# Substitutions in an antibody Fv against inosine-5'-monophosphate dehydrogenase

The target was inosine-5'-monophosphate dehydrogenase from Euryarchaeota.

Target sequence: MPLRETTRGPRVLDIMDRKVIAIREDEEIRAAAQKLLKGETNHLPVINTTGQLVGIVTTYDISKAVVSPGKASLVRDIMKKKVITTMPEEAVDVAVRKLEQYNISALPVVDGEKRVIGMLTAMNLGKLFGRWLK

Starting Fv, numbered sequentially along each chain: VH: QVQLQESGPGLVKPSQTLSLSCTVSGGSVDDYDAAWSWIRQYPGKGLEWIGYILNDVITNYNPSLKSRITISQHTSENQFSLKLNSVTVADTAVYYCARVHLTGYSGDAFDIWGQGTMVTVSS VL: QSVLTQPPSASGSPGQSVTISCTGTSSDVWRMKYLSWYQHHPGKAPKLIISEATKRASGVPDRFSGSKSGNTASLTVSGLQAEDEAEYYCSSFDSSLRTVFGGGTKLTVL

Folding the sequences together gives this model.
Amino acid sequence: MPLRETTRGPRVLDIMDRKVIAIREDEEIRAAAQKLLKGETNHLPVINTTGQLVGIVTTYDISKAVVSPGKASLVRDIMKKKVITTMPEEAVDVAVRKLEQYNISALPVVDGEKRVIGMLTAMNLGKLFGRWLK
Amino acid sequence: QVQLQESGPGLVKPSQTLSLSCTVSGGSVDDYDAAWSWIRQYPGKGLEWIGYILNDVITNYNPSLKSRITISQHTSENQFSLKLNSVTVADTAVYYCARVHLTGYSGDAFDIWGQGTMVTVSS
Amino acid sequence: QSVLTQPPSASGSPGQSVTISCTGTSSDVWRMKYLSWYQHHPGKAPKLIISEATKRASGVPDRFSGSKSGNTASLTVSGLQAEDEAEYYCSSFDSSLRTVFGGGTKLTVL
């Protein structure tokens, strides 16, 4: 298992998914659905025009919008604006506690400018744990 | 096999915008496993990273250049592009497009490069 | 902003081994495992040689090897051949995943 030279345990950077599939807040809900399907992912971080995280949208949010009688058409209309995040230098065990504490399955990884640079999911953790035991 | 080829003008006047395209062949620019990148080399100097675009919307730029850079994905032409505003002689370089193949969690590198195109900024 | 320091030149005779270093700051120790090496012959495209500090890219001969210790990565070219004469660049990234290249090392085969 690749540990840091200082033996402080793994960091989010070591296990995060760099294949970030994201969407702009001013795109249509259909585009979000298409990205979720093509990317085989359940979570899309939502970004503004400078690449900063402004929300998150899930397959559940899309489904809920589809069955609602309202006139939501854009990602910003349905996204969750309160997003729990992590950072590349954060310890993995801290990130795991965030997932458990907030009962969520994904954490966008952001840099110091709140730009989205990765995703950490419960599935990522499961895959790392499998490789770790080998 | 994925291949990359740069195209654009070889000569640009100072204060103008440099526009380059990179054509992707043997694969799709709309590939979620790839970060599409630009790198340059000034004559007699080393490589300088310019930036990348990932997933059509995620961009990351060299901080020293970021106010002048726009990298865009053009899915219908199977291309991605670089615009660099307000060029000076200091922007004279060989420009490369390159791919980072994203394998998931760590350690990705520029595994495919274009042949490069020389751009001279001169009046 | 991270800096990767390489010697500007290196040389060796055919059949010898040459090692090129790439040194980051003390704060870069944890990122050295993600370091890559590129070979660049003038007039041609750069070529990936090593990724993840030690992993040879497909088609790269066994005589190219990478290692790391602390904040220093090394590329070793053994059994030196004339075609190994090229520029060699190390590369890693900062905390925002922005790429950093070393200054490059010109390897001369004597």
């Amino acid at each position: 298992m690749p540990l840091r030279e200082t033996t402080r345990g793994p960091r989010v950077l070591d296990i995060m998914d760099r294949k970030v599939i994201a969407i702009r807040e001013d795109e249509e809900i259909r585009a979000a659905a298409q990205k979720l399907l093509k990317g085989e992912t359940n979570h899309l971080p939502v970004i503004n025009t400078t690449g900063q995280l402004v929300g998150i949208v899930t397959t559940y949010d899309i489904s809920k919008a589809v069955v609602s009688p309202g006139k939501a058409s854009l990602v910003r209309d349905i996204m969750k604006k309160k997003v729990i995040t992590t950072m590349p230098e954060e310890a993995v065990d801290v990130a795991v506690r965030k997932l458990e504490q907030y009962n969520i399955s994904a954490l966008p990884v952001v840099d110091g400018e709140k730009r989205v640079i990765g995703m950490l999911t419960a599935m990522n953790l499961g895959k790392l744990f499998g490789r770790w035991l080998k | 096999q994925v291949q990359l080829q740069e195209s654009g003008p070889g000569l640009v006047k100072p204060s103008q915008t440099l526009s380059l395209s990179c054509t992707v062949s043997g694969g799709s620019v709309d590939d979620y496993d790839a970060a599409w990148s630009w790198i340059r080399q000034y004559p007699g100097k080393g490589l300088e990273w310019i930036g990348y675009i990932l997933n059509d919307v995620i961009t990351n730029y060299n901080p020293s250049l970021k106010s002048r850079i726009t990298i865009s994905q053009h899915t219908s032409e199977n291309q991605f592009s670089l615009k660099l505003n307000s060029v000076t002689v200091a922007d004279t370089a060989v420009y490369y497009c390159a791919r980072v193949h994203l394998t998931g969690y760590s350690g990705d590198a520029f595994d495919i490069w274009g042949q490069g195109t020389m751009v001279t900024v001169s009046s | 902003q991270s800096v990767l320091t390489q010697p500007p030149s290196a040389s060796g005779s055919p059949g010898q081994s040459v090692t090129i270093s790439c040194t980051g700051t003390s704060s870069d120790v944890w990122r050295m495992k993600y370091l890559s090496w590129y070979q660049h012959h003038p007039g041609k495209a750069p070529k990936l040689i090593i990724s993840e500090a030690t992993k040879r890219a497909s088609g790269v001969p066994d005589r190219f090897s990478g290692s790391k210790s602390g904040n220093t990565a090394s590329l070793t070219v053994s059994g030196l051949q004339a075609e190994d004469e090229a520029e060699y660049y190390c590369s890693s990234f900062d905390s925002s995943l922005r790429t950093v290249f070393g200054g490059g090392t010109k390897l001369t085969v004597l």

Every structure and every effect on binding described here came from computation, not experiment.

## 1. Heavy-chain I58P and light-chain K33H

Heavy-chain I58, in CDR-H2, rested against target V20 and A22, while light-chain K33, in CDR-L1, formed a salt bridge with target D14. In the prediction, the double mutant looked like a large step backward, and the starting design remained the reference.

No reliable pose emerged. Proline may have distorted CDR-H2, and a mostly neutral histidine would replace lysine's charge poorly, but the effects could not be separated.

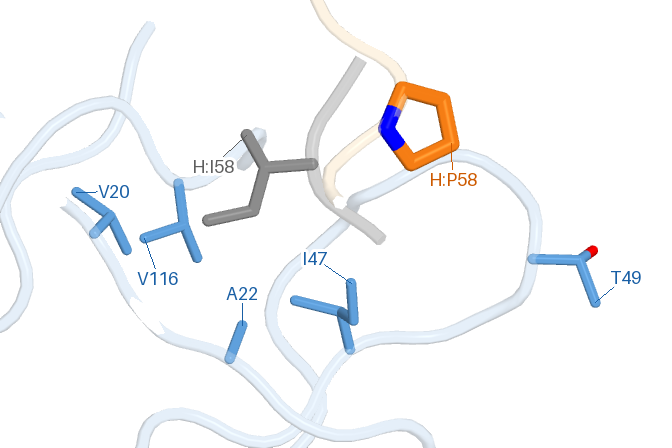
Heavy-chain I58P near target V20, A22 and I47, with the old side chain gray, the new one orange and target residues blue. These views use one predicted model apiece and draw its polar contacts as dashes; the text follows the consensus of the predictions, so the two can differ.

## 2. Heavy-chain D108Y

Heavy-chain D108, in CDR-H3, only grazed target R18. On this prediction, D108Y would make binding far weaker, so it was dropped.

The Fv could not be placed with confidence. A small acid probably suited the space beside the arginine better than a bulky, uncharged ring.

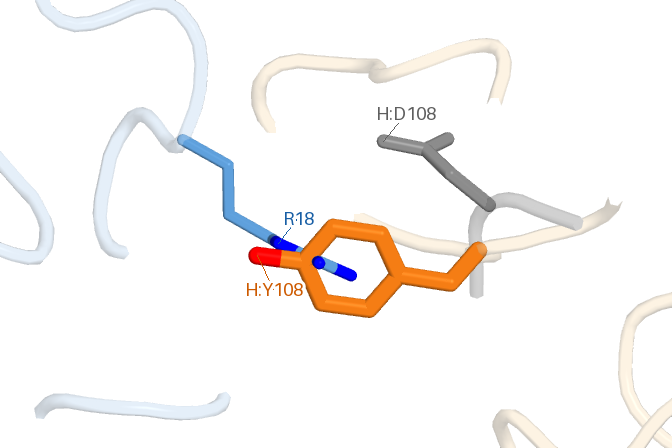
Heavy-chain D108Y beside target R18, overlaid on the reference pose.

## 3. Heavy-chain T59P and light-chain Y34M

Heavy-chain T59, in CDR-H2, had no consistent target contact. Light-chain Y34, in CDR-L1, lay against target L13 and hydrogen-bonded to target D14. As a result of the substitutions, predicted affinity fell, and the reference stood.

Heavy-chain P59 brushed target T50, G51 and R115, and light-chain M34 just reached target R18. Light-chain F93 also lost its packing against target L13. Losing the aromatic contacts and the hydrogen bond was a plausible cause, although the proline may have contributed.

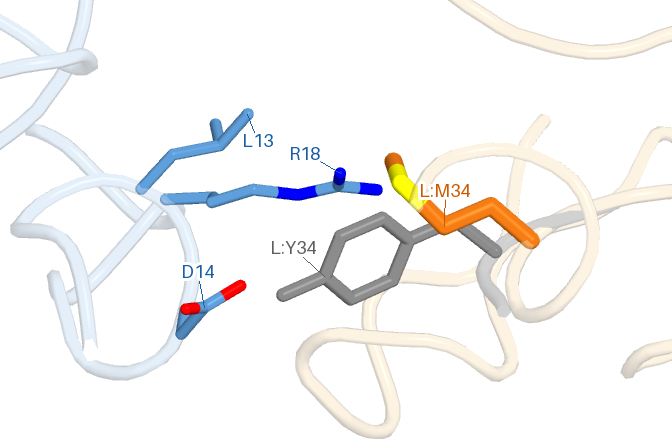
Light-chain Y34M with target L13, D14 and R18.

## 4. Heavy-chain D33P and light-chain L97V

Heavy-chain D33, in CDR-H1, packed and formed a salt bridge with target K19. Light-chain L97, in CDR-L3, nestled among target M16, R18 and I117. Owing to this pair, the modelled complex weakened sharply, and neither substitution was kept.

The pose was too uncertain to assign contacts. Valine may have been too short to fill leucine's place, or proline may have bent CDR-H1.

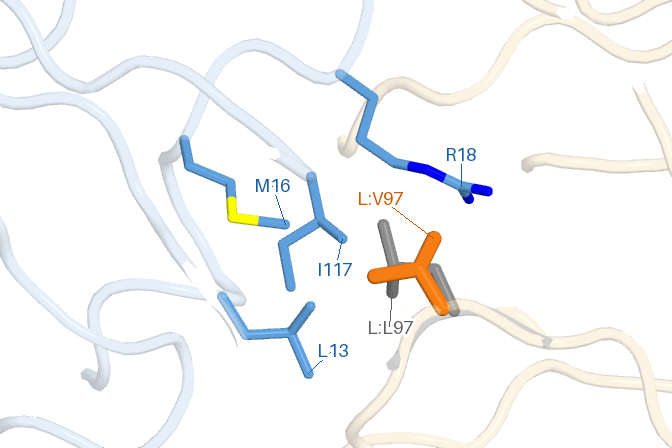
Light-chain L97V among target M16, R18 and I117, overlaid on the reference pose.

## 5. Heavy-chain V57K and light-chain V29R

Heavy-chain V57, in CDR-H2, sat against target A22, R24 and I47, whereas light-chain V29, in CDR-L1, made no lasting target contact. This candidate was predicted to be a far worse binder than the reference and was set aside.

It had no dependable pose. Lysine would bring positive charge to a partly hydrophobic patch beside target R24, and the new arginine might have disturbed the fold of CDR-L1.

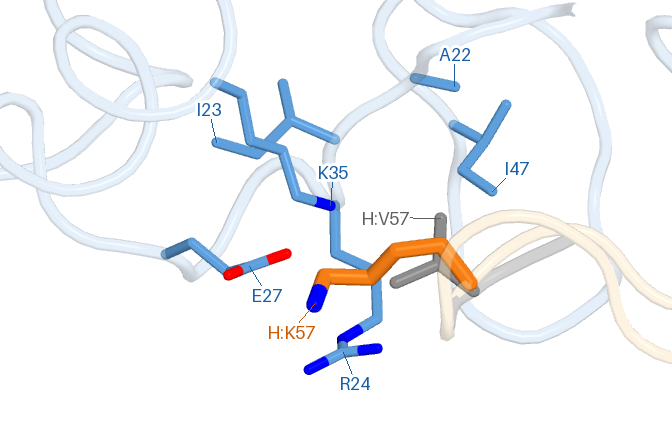
Heavy-chain V57K near target A22, R24 and I47, overlaid on the reference pose.

## 6. Heavy-chain I58Q

Heavy-chain I58, which covered target V20 and A22, became glutamine. Computed affinity for the target worsened greatly, leaving the reference unchanged.

No convincing arrangement of the complex was found. Because the substitution came alone, it pointed to position 58 itself, where a flexible polar amide was probably a poor match for the target's small hydrophobic side chains.

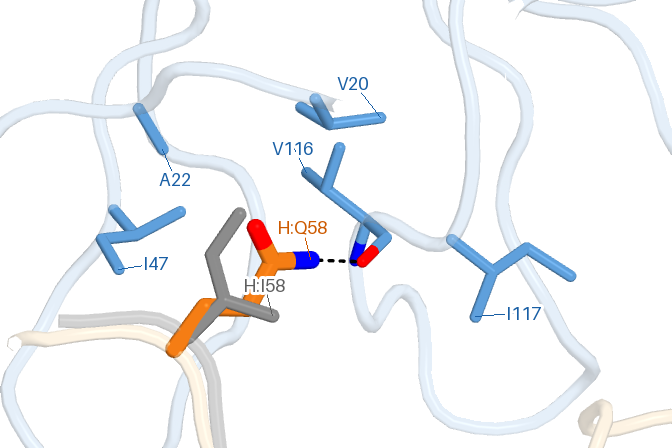
Heavy-chain I58Q with target V20, A22, I47 and V116.

## 7. Heavy-chain V57E and L102Y

Heavy-chain V57 contacted target A22, R24 and I47, and heavy-chain L102, in CDR-H3, leaned on target K19. As modelled, the mutant looked like a major setback and was not carried forward.

Its placement was unresolved. Either charge at position 57 had now accompanied a large loss, suggesting a need for nonpolar packing, though each had come with another substitution.

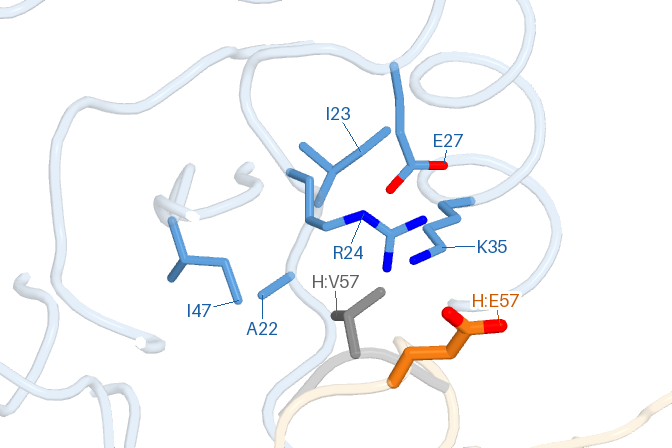
Heavy-chain V57E near target A22, R24 and I47, overlaid on the reference pose.

## 8. Heavy-chain L54Q

Heavy-chain L54, in CDR-H2, made only glancing contact with target R18 and V20. On this prediction, L54Q would make binding stronger, and the candidate became the reference.

Heavy-chain Q54 hydrogen-bonded to the backbone of target R18. Giving that backbone a polar partner, which leucine's side chain could not be, apparently outweighed the loss of the salt bridge between heavy-chain D30 and target K38.

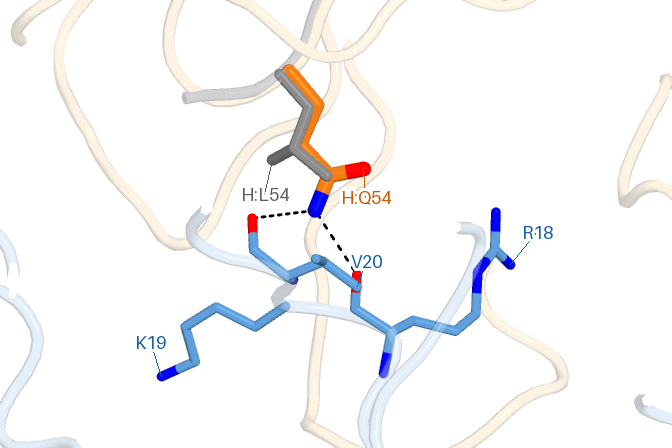
Heavy-chain L54Q alongside target R18, K19 and V20.

## 9. Heavy-chain L102Y

In the new reference, heavy-chain L102 lay across target R18 and K19. As a result of L102Y, predicted affinity was essentially neither gained nor lost, so leucine stayed.

The tyrosine packed against target R18 alone. Heavy-chain Q54 gained packing with target V20, and heavy-chain D108 a salt bridge with target R18. Meanwhile, heavy-chain Y105 left target I15, and heavy-chain S106 lost its hydrogen bond to the target L13 backbone. These changes seemed to cancel. The result also made V57E the likelier cause of the loss in candidate 7, although the backgrounds differed.

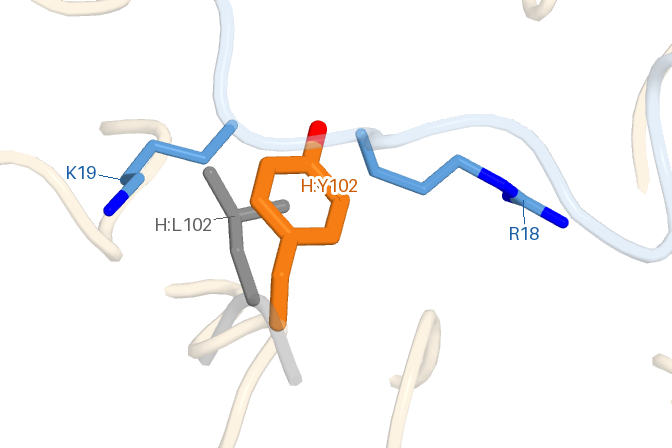
Heavy-chain L102Y with target R18 and K19.

## 10. Heavy-chain I58P and light-chain S95D

Heavy-chain I58 still covered target V20 and A22. Light-chain S95, in CDR-L3, skimmed target P88, E89, D111 and I117. With these substitutions, the computed complex weakened severely, and the reference was retained.

No trustworthy pose was obtained. Proline at 58 was again suspect, but an aspartate near target E89 and D111 could also have been repelled.

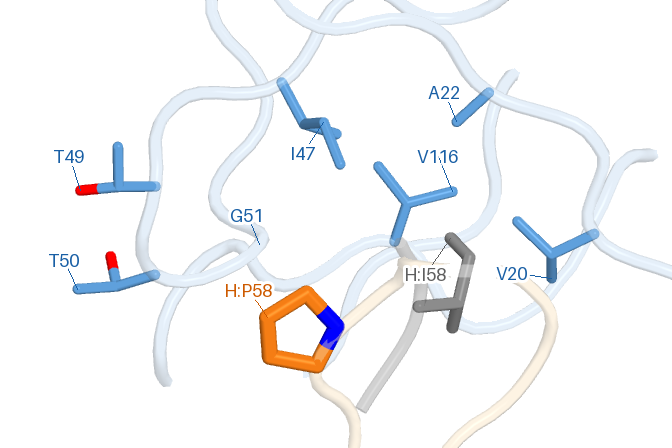
Heavy-chain I58P with target V20, A22, I47 and T49.

## 11. Heavy-chain Y32D and Y105P

Heavy-chain Y32, in CDR-H1, spread over target K19, I21, K38 and G39. Heavy-chain Y105, in CDR-H3, met target I15, K127 and R131. The candidate was a worse predicted binder than the reference and was discarded.

Heavy-chain D32 kept the packing with target K19 and formed a salt bridge to target K38, while heavy-chain P105 made no stable contact. Heavy-chain D108 paired with target R18, but heavy-chain S106 lost its hydrogen bond to the target L13 backbone. The added salt bridges probably could not repay the lost aromatic packing.

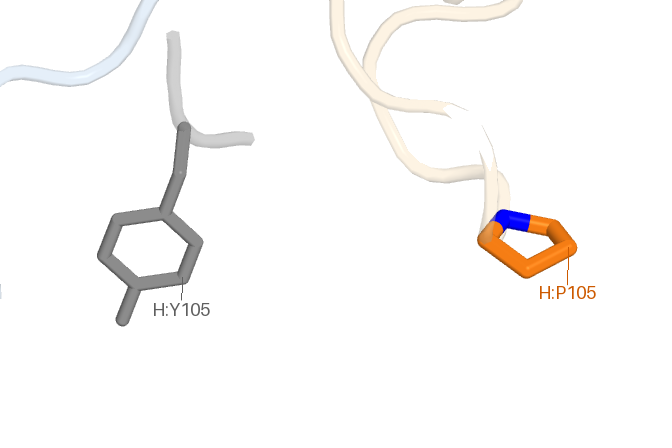
Heavy-chain Y105P, with the old binder overlaid on the new pose and no target residue near enough to draw.

## 12. Heavy-chain V57I and light-chain W30G

Heavy-chain V57 touched target A22, R24 and I47, and light-chain W30, in CDR-L1, rested on target L13. Computed affinity for the target improved, and both substitutions joined L54Q in the reference.

Heavy-chain I57 kept valine's contacts and added target I23. Light-chain G30 only brushed target D14, but neighbouring light-chain R31 gained a salt bridge with target E89. Isoleucine may have filled its patch more fully, or removing tryptophan may have let CDR-L1 settle differently. Neither substitution was tested alone.

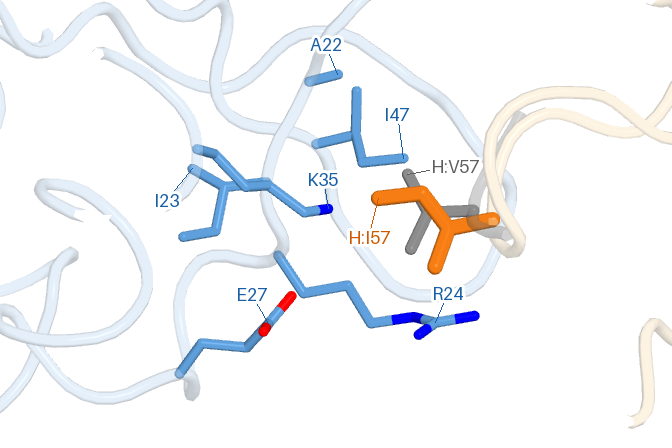
Heavy-chain V57I with target A22, I23, R24 and I47.

## 13. Heavy-chain D33S and I58V

Heavy-chain D33 held a salt bridge to target K19, and heavy-chain I58 sat on target V20 and A22. In the prediction, this mutant looked like an improvement, and it became the reference.

Heavy-chain S33 scarcely reached target K19, heavy-chain Y32 lost its packing there, and heavy-chain V58 kept only target V20. These local losses did not explain the gain. However, heavy-chain D30 gained a backbone hydrogen bond and a salt bridge with target K38, so the smaller side chains may have let CDR-H1 seat better.

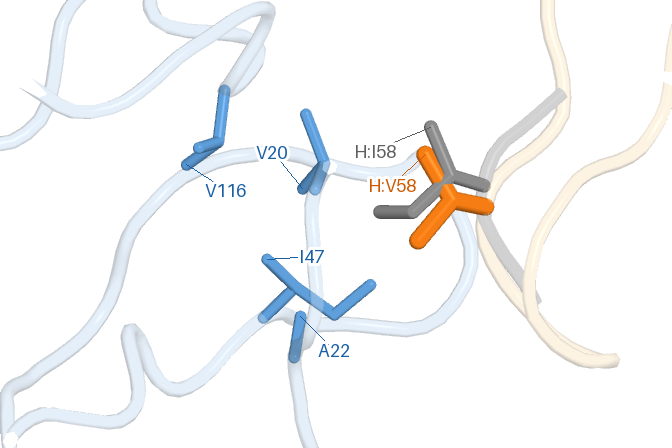
Heavy-chain I58V with target V20, A22, I47 and V116.

## 14. Heavy-chain Y32L and light-chain F93Y

Heavy-chain Y32 covered target I21, K38 and G39, while light-chain F93, in CDR-L3, pressed against target L13. On this prediction, the pair would make binding much weaker, so the reference held.

The pose shifted. Heavy-chain L32 retained only target K38, and light-chain Y93 moved to target R18. Heavy-chain D30 lost its bonds to target K38, and heavy-chain Y105 came off target R131. Either leucine's smaller surface or the added hydroxyl near a hydrophobic contact could have displaced the Fv.

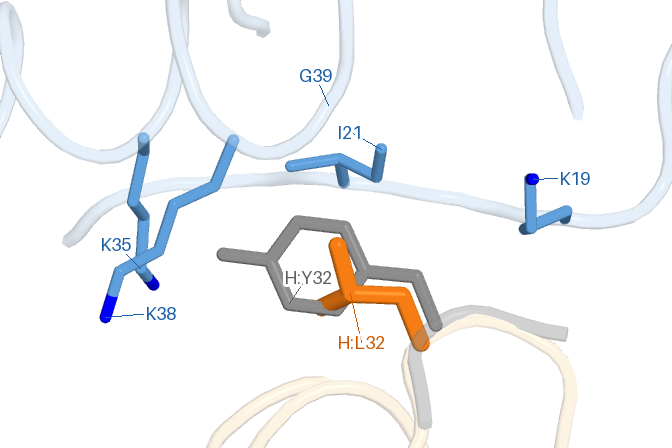
Heavy-chain Y32L with target I21, K38 and G39.

## 15. Heavy-chain D108N and light-chain L97Q

Heavy-chain D108 by now formed a salt bridge with target R18, and light-chain L97 packed among target M16, R18 and I117. As a result of the substitutions, much of the predicted affinity was lost, and neither was adopted.

The model gave no clear pose. The amides would remove a complementary charge and a hydrophobic contact around the same target arginine, and either loss could have mattered.

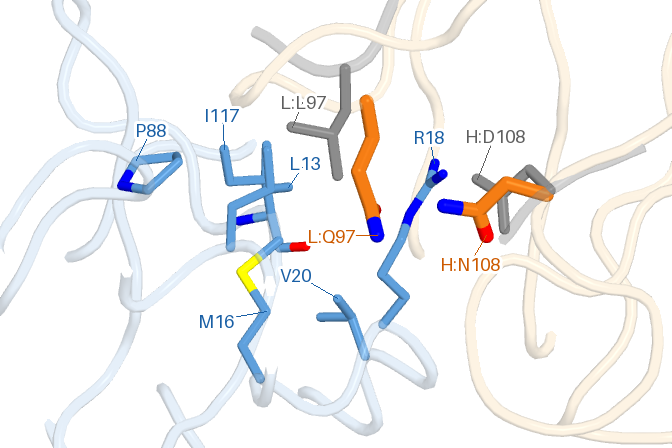
Light-chain L97Q and heavy-chain D108N around target M16, R18 and I117, overlaid on the reference pose.

## 16. Heavy-chain Q54Y and D108E

Heavy-chain Q54 hydrogen-bonded to the backbone of target R18 and V20 and packed against the latter. Heavy-chain D108 paired with target R18. Owing to these substitutions, the modelled complex weakened greatly, and the reference was kept.

Contacts could not be assigned reliably. Tyrosine probably could not reproduce the amide's hydrogen bonds, and glutamate, though still acidic, may have been too long.

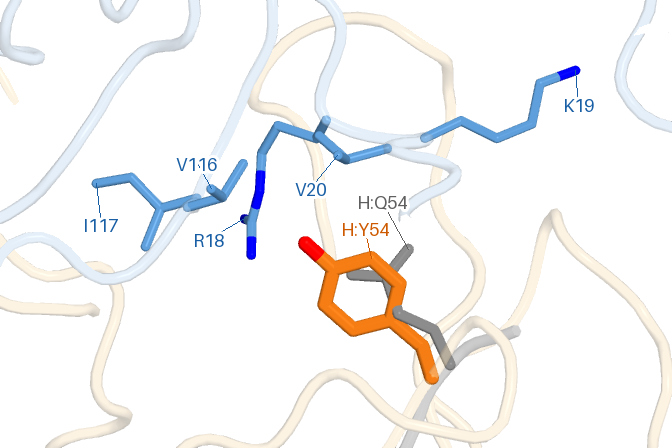
Heavy-chain Q54Y near target R18, K19 and V20, overlaid on the reference pose.

## Final design and what the predictions favored

Candidate 13 was the best design, with a confidently modelled interface and far better predicted binding than the start. It carried heavy-chain D33S, L54Q, V57I and I58V, plus light-chain W30G.

Final Fv: VH: QVQLQESGPGLVKPSQTLSLSCTVSGGSVDDYSAAWSWIRQYPGKGLEWIGYIQNDIVTNYNPSLKSRITISQHTSENQFSLKLNSVTVADTAVYYCARVHLTGYSGDAFDIWGQGTMVTVSS VL: QSVLTQPPSASGSPGQSVTISCTGTSSDVGRMKYLSWYQHHPGKAPKLIISEATKRASGVPDRFSGSKSGNTASLTVSGLQAEDEAEYYCSSFDSSLRTVFGGGTKLTVL

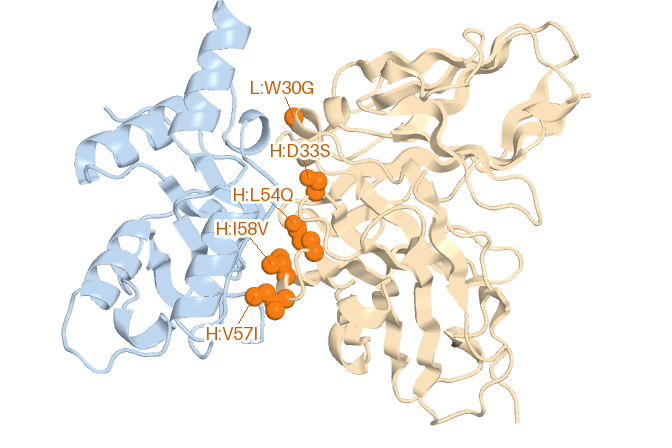
The final complex, with the target pale blue, the binder pale orange and side chains that differ from the start as orange spheres.

The predictions favored a CDR-H2 matched to the target stretch from R18 to R24: an amide at heavy-chain 54 to bond with the backbone, and branched hydrophobic residues at heavy-chain 57 and 58 for packing. Around target R18, they favored a short acid at heavy-chain 108 and leucine at light-chain 97, while heavy-chain 102 accepted leucine or tyrosine.

The preferred designs kept aromatic rings at heavy-chain 32 and 105 and light-chain 34 and 93. Complementary charges completed the interface, with heavy-chain D30 facing target K38, and light-chain R31, K33 and R98 facing target E89, D14 and E113, respectively. Light-chain W30 and heavy-chain D33 appeared dispensable.

The clearest things to avoid were glutamine at heavy-chain 58 and tyrosine at heavy-chain 108. On the less direct evidence of paired substitutions, the predictions also disfavored proline in the contacting loops, charge at heavy-chain 57, a shorter or polar residue at light-chain 97, and replacement of the retained aromatics.